Scientist: How does a nanobody grip an exposed strand edge and a neighbouring helix end, where charged side chains lie among nonpolar ones and backbone groups can bond to water instead? That is the problem at this site on a fluoroacetyl-CoA-specific thioesterase-like domain-containing protein from Eremococcus coleocola.

The target sequence is: MKEIEKEFQVTPELSAAKMGSGQLEVLATPALIAMMENTAQDLLNGVLEAGQSSVGTQIQCNHLIASAIGSSIIVKARLIKEDQRFYSFELEAFDGENMIAKGSHQRAIINVEKFMAHL

The starting nanobody is: QVQLVESGGGLVQAGGSLRLSCAASGRTFSDYLMGWFRQAPGKEREFVAAIRLPPTTKYYADSVKGRFTISRDNAKNTVYLQMNSLKPEDTAVYYCAASSSPIGYDRPDYYEYWGQGTQVTVSS

Colleague: Every structure and outcome here is a computed prediction, with no experiment behind it. Numbering runs sequentially along each chain, without an antibody scheme. The binder's CDR2 and adjoining framework run along the target's N-terminal strand, with backbone hydrogen bonds to M1, E3, E5 and E7. CDR3 meets the helix end and following loop, target L43 to E49.

Scientist: What happens with R52K, T57S and I103V in the binder?

Colleague: In CDR2, R52 forms a salt bridge with target D42 near the like-charged K6, and T57 rests on target I4 and K6. In CDR3, I103 touches target N45. The variant comes out far behind the start, with no reliable placement. Trimming T57 and I103 may remove useful packing, but the mutations can't be separated here.

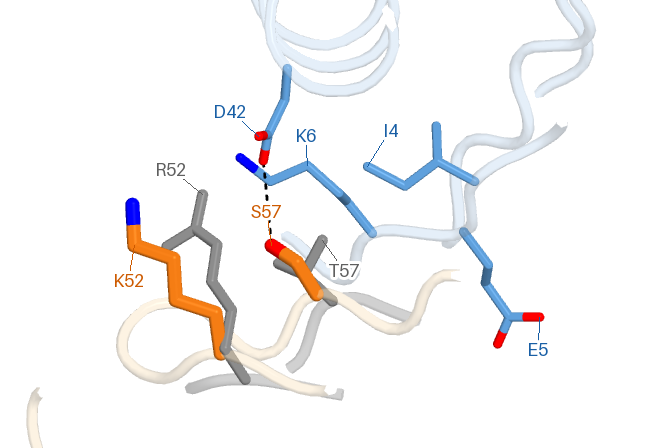
Binder T57S and R52K are shown by target I4, E5, K6 and D42, with old side chains gray, new ones orange and target residues blue. The close-ups each come from a single predicted structure, whose polar contacts are dashed; the text counts only contacts that most of the models share.

Scientist: And I103F, Y105A and D106L, all in CDR3?

Colleague: Besides I103's contact with N45, Y105 lies against target K2, L43, N45 and G46 and hydrogen-bonds to L43's backbone, while D106 pairs with K2's charge. The combination is expected to hurt badly, and its position is uncertain. Losing the ring at 105 is a plausible cause, though not an isolated one.

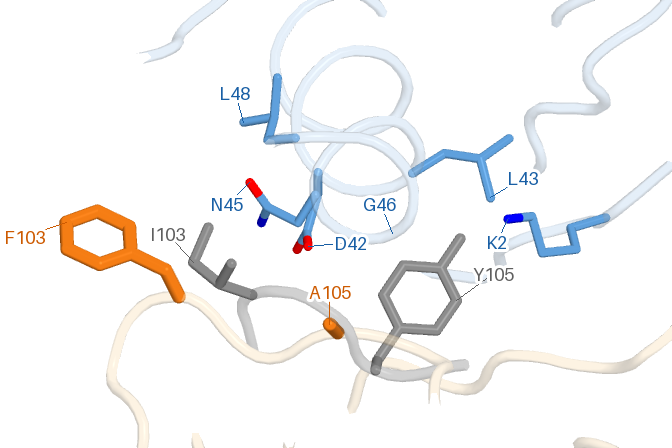
Y105A and I103F are overlaid on the earlier pose, near target K2, D42, L43, N45, G46 and L48.

Scientist: What about T56I, Y105F and D106L?

Colleague: CDR2's T56 bonds backbone to backbone with target E7, and Y105 and D106 have the contacts just described. This variant comes out ahead and becomes the current lead, with all three mutations. I56 keeps its bond and adds packing on E7. F105 touches target L43, N45 and G46. L106 gives up the salt bridge but rests on K2 and G46, bonding to G46's backbone, and binder G104 gains a backbone bond to target L48. Nonpolar side chains may seat the loop better, though credit belongs to the set.

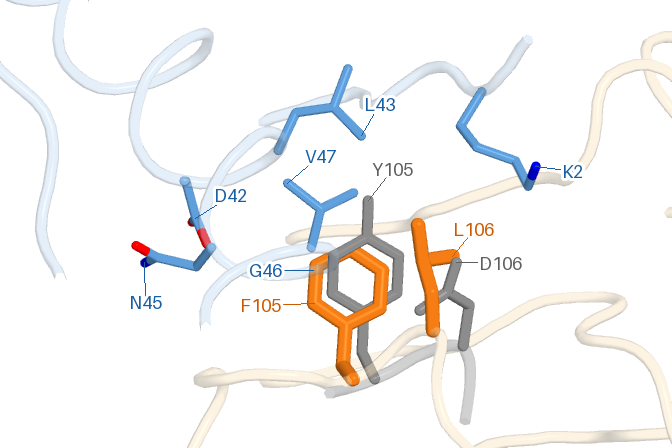
Y105F and D106L appear with target K2, D42, L43, N45, G46 and V47.

Scientist: How do P55E, I103D and Y110H fare?

Colleague: CDR2's P55 rests on target K6, I103 now touches N45 and L48, and CDR3's Y110 only grazes target L48, E49 and A50. The prediction puts this far behind the current lead, without a trustworthy pose. Charged groups replacing nonpolar contacts may be costly to pull out of water.

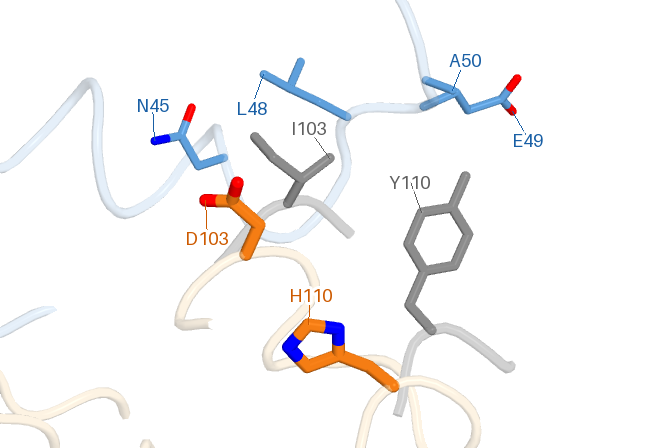
I103D and Y110H appear with target N45, L48, E49 and A50.

Scientist: What does R52G do alone?

Colleague: It removes the side chain that pairs with target D42 near K6. That is expected to hurt greatly, and no dependable arrangement emerges. The lost charge could matter, as could lost bulk or glycine's added flexibility.

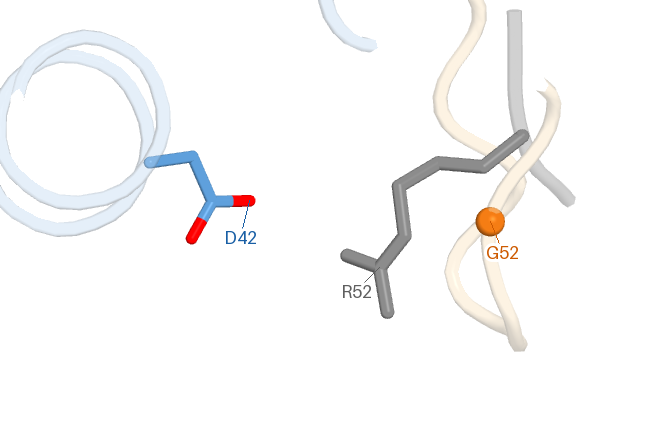
R52G is drawn beside target D42.

Scientist: And R52K alone?

Colleague: Against the same arginine and its D42 salt bridge, it comes out level, so the current lead keeps R52. Lysine retains the bridge and still sits near K6, while binder R107 gains a hydrogen bond to target V47's backbone. Either long, positive side chain seems to serve, which points toward T57S or I103V in the earlier combination, although the background differs.

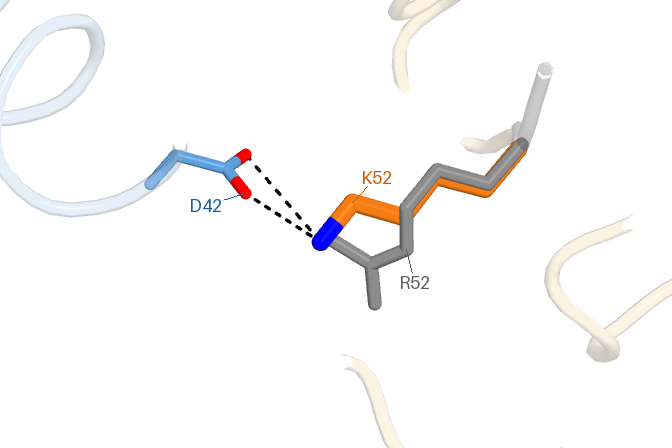
R52K is drawn beside target D42.

Scientist: What about Y110E?

Colleague: The tyrosine merely brushes target L48, E49 and A50. The mutation is expected to help, and it joins the current lead. E110 has no lasting target contact, but binder R107 loses its salt bridge with target E49 and gains backbone-directed hydrogen bonds to V47 and L48. The benefit may be indirect, through how CDR3 presents that arginine.

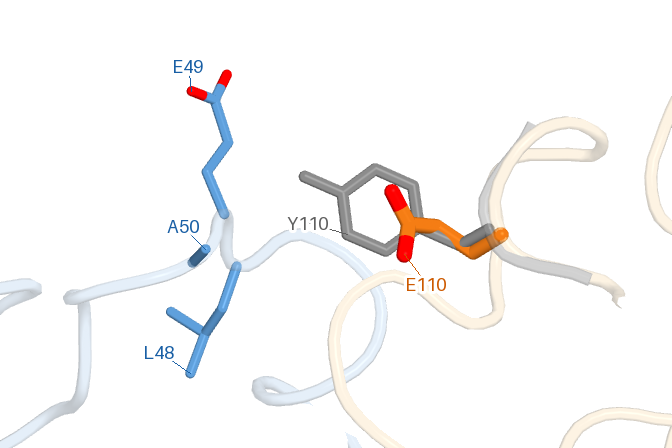
Y110E appears with target L48, E49 and A50.

Scientist: How does I56V compare?

Colleague: I56 holds the backbone bond to target E7. Valine falls far behind in the prediction, with no settled pose. The contacts don't explain this: valine can make the same bond, and the similarly sized threonine made it in the starting design.

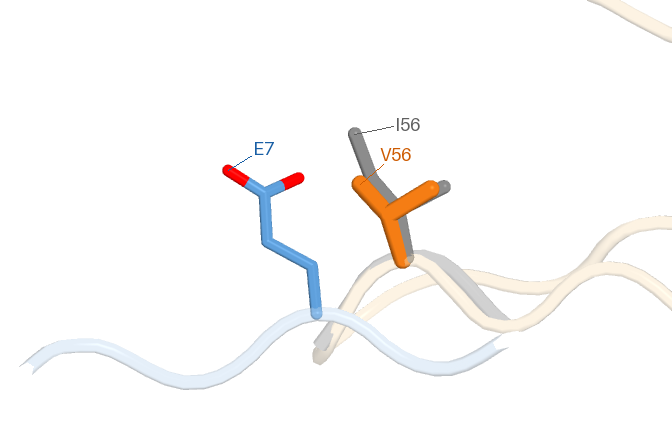
I56V is drawn beside target E7.

Scientist: And P55S next door?

Colleague: The proline ring lies against target K6. Replacing it is expected to hurt severely, leaving the binder's placement unclear. Proline both offers a nonpolar surface and restricts the backbone, so it may hold CDR2 in shape for the strand. Neither serine nor the earlier glutamate would do that.

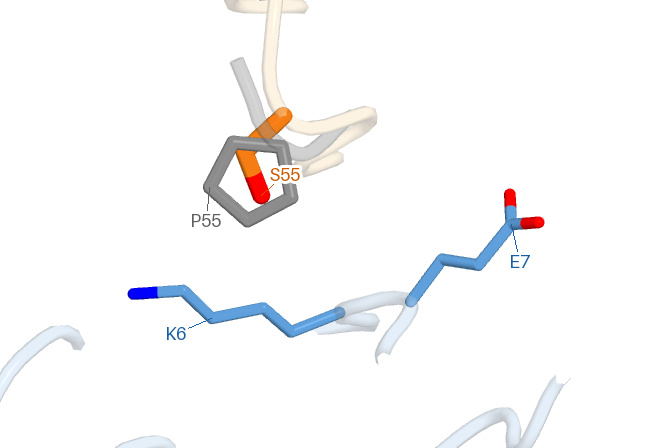
P55S appears with target K6 and E7.

Scientist: What does I103E do?

Colleague: In the current lead, I103 nestles against target N45, L48 and E49. Glutamate comes out far behind, and the complex is not reliably placed. An acid probably suits neither the greasy L48 nor the negative E49, which also fits the variant containing I103D.

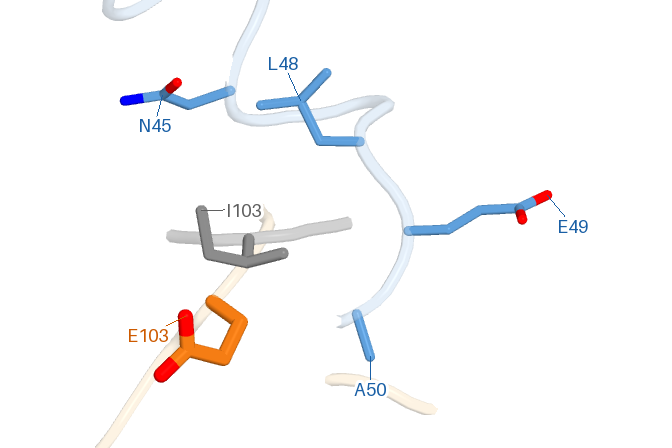
I103E appears with target N45, L48, E49 and A50.

Scientist: What about L106F?

Colleague: L106 touches target K2 and G46 and bonds to G46's backbone. Phenylalanine comes out ahead and is carried forward. It keeps those contacts and also reaches target L43 and V47, so the broader ring probably covers this nonpolar patch better. Meanwhile binder A61 leaves K2, and R52 loses both its D42 salt bridge and its closeness to K6. That bridge is evidently dispensable here.

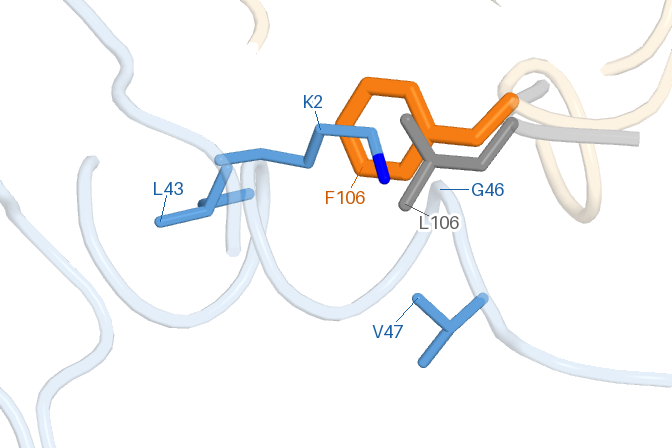
L106F appears with target K2, L43, G46 and V47.

Scientist: How does G104A fare?

Colleague: This CDR3 glycine makes backbone hydrogen bonds with target N45 and L48. Adding a methyl group is expected to hurt substantially. A104 keeps no stable target contact. Binder F105 shifts from N45 toward K2 and L43, I103 leaves L48, and Y59 loses packing on D42. There may be no room for a side chain, or the loop may need backbone angles that favor glycine.

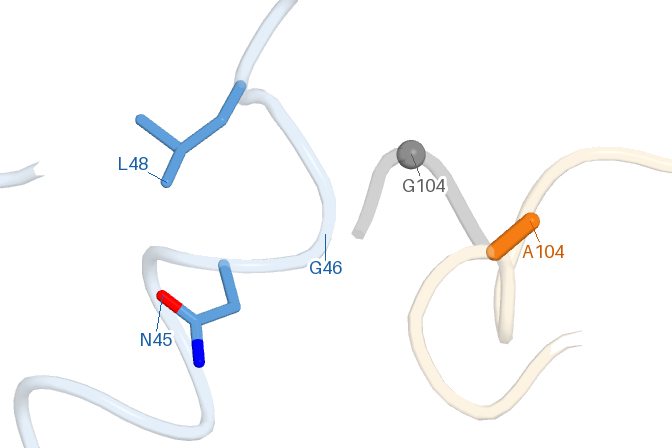
G104A appears with target N45, G46 and L48.

Scientist: And G104N?

Colleague: It replaces the same glycine, bonded to N45 and L48, and lands far behind in the prediction. N104 keeps the N45 bond but not the one to L48. Binder I103 also leaves L48, and R107 loses its bond to V47. Asparagine tolerates some glycine-like angles, but its bulk probably still prevents a close approach.

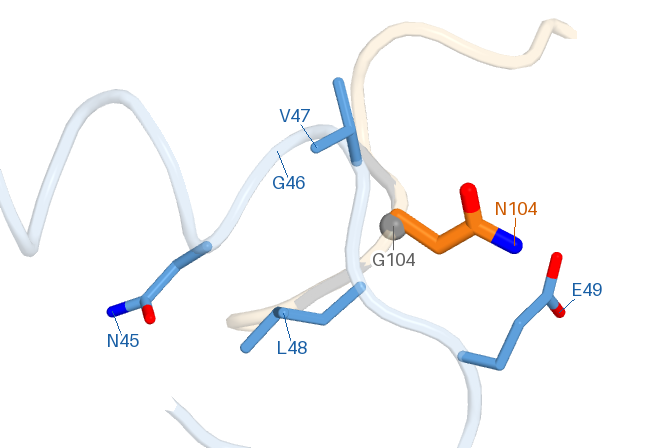
G104N appears with target N45, G46, V47, L48 and E49.

Scientist: What about I103L, G104S and F106D together?

Colleague: I103 touches target N45, L48 and E49, G104 bonds to N45 and L48, and F106 covers K2, L43, G46 and V47. The variant comes out far behind. L103 only skims N45, and S104 hardly meets G46. D106 and R52 regain salt bridges with target K2 and D42, respectively, but these apparently can't replace the lost packing and backbone bonds. No single mutation can be blamed.

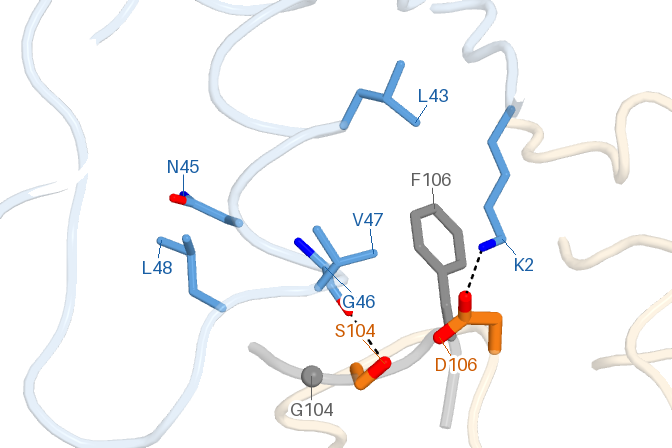
F106D and G104S appear with target K2, L43, N45, G46, V47 and L48.

Scientist: And T57A, G104S and R107K?

Colleague: T57 rests on target I4 and K6, G104 bonds to N45 and L48, and R107 hydrogen-bonds to the backbone of V47 and L48. Together they are expected to hurt heavily, and no credible pose results. Given the other glycine replacements, G104S could be enough, so this says little about the other positions.

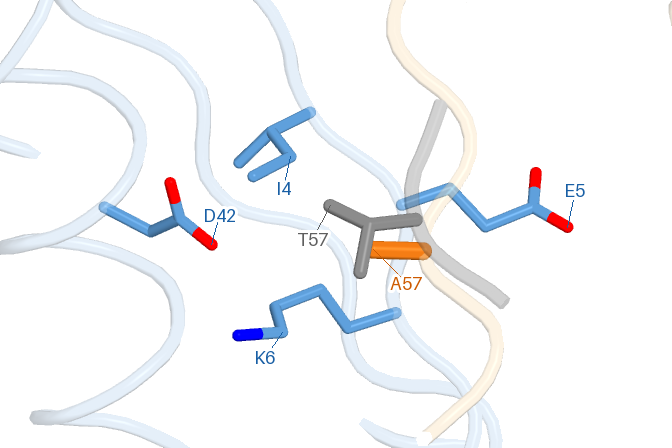
T57A appears with target I4, E5, K6 and D42.

Scientist: Which design is best overall?

Colleague: The current lead, with T56I, Y105F, D106F and Y110E relative to the start. It comes out far ahead of that design, with a confidently predicted interface.

Its sequence is: QVQLVESGGGLVQAGGSLRLSCAASGRTFSDYLMGWFRQAPGKEREFVAAIRLPPITKYYADSVKGRFTISRDNAKNTVYLQMNSLKPEDTAVYYCAASSSPIGFFRPDEYEYWGQGTQVTVSS

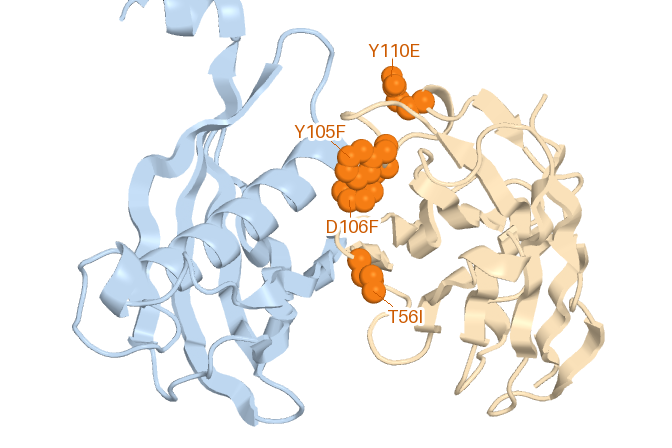
The final complex shows the target in pale blue, the binder in pale orange and the changed side chains as orange spheres.

Scientist: So what does this target want from a binder?

Colleague: The predictions favor backbone pairing with the target's N-terminal strand through binder positions 56, 58, 60 and 62. Alongside it, they favor proline at 55 and isoleucine over valine at 56, with T57 and Y59 resting on target I4. Arginine or lysine at 52 is preferred to glycine, although the final design lacks that salt bridge.

At the helix end, they favor nonpolar I103, glycine at 104 and an aromatic ring at 106 over target K2, L43, G46 and V47. F105 and R107 also contact this region, though neither was changed alone. Glutamate at 110 is favored without steady target contact. The things to avoid are an acid at 103, a side chain at 104, and trading CDR3's packing and backbone bonds for salt bridges.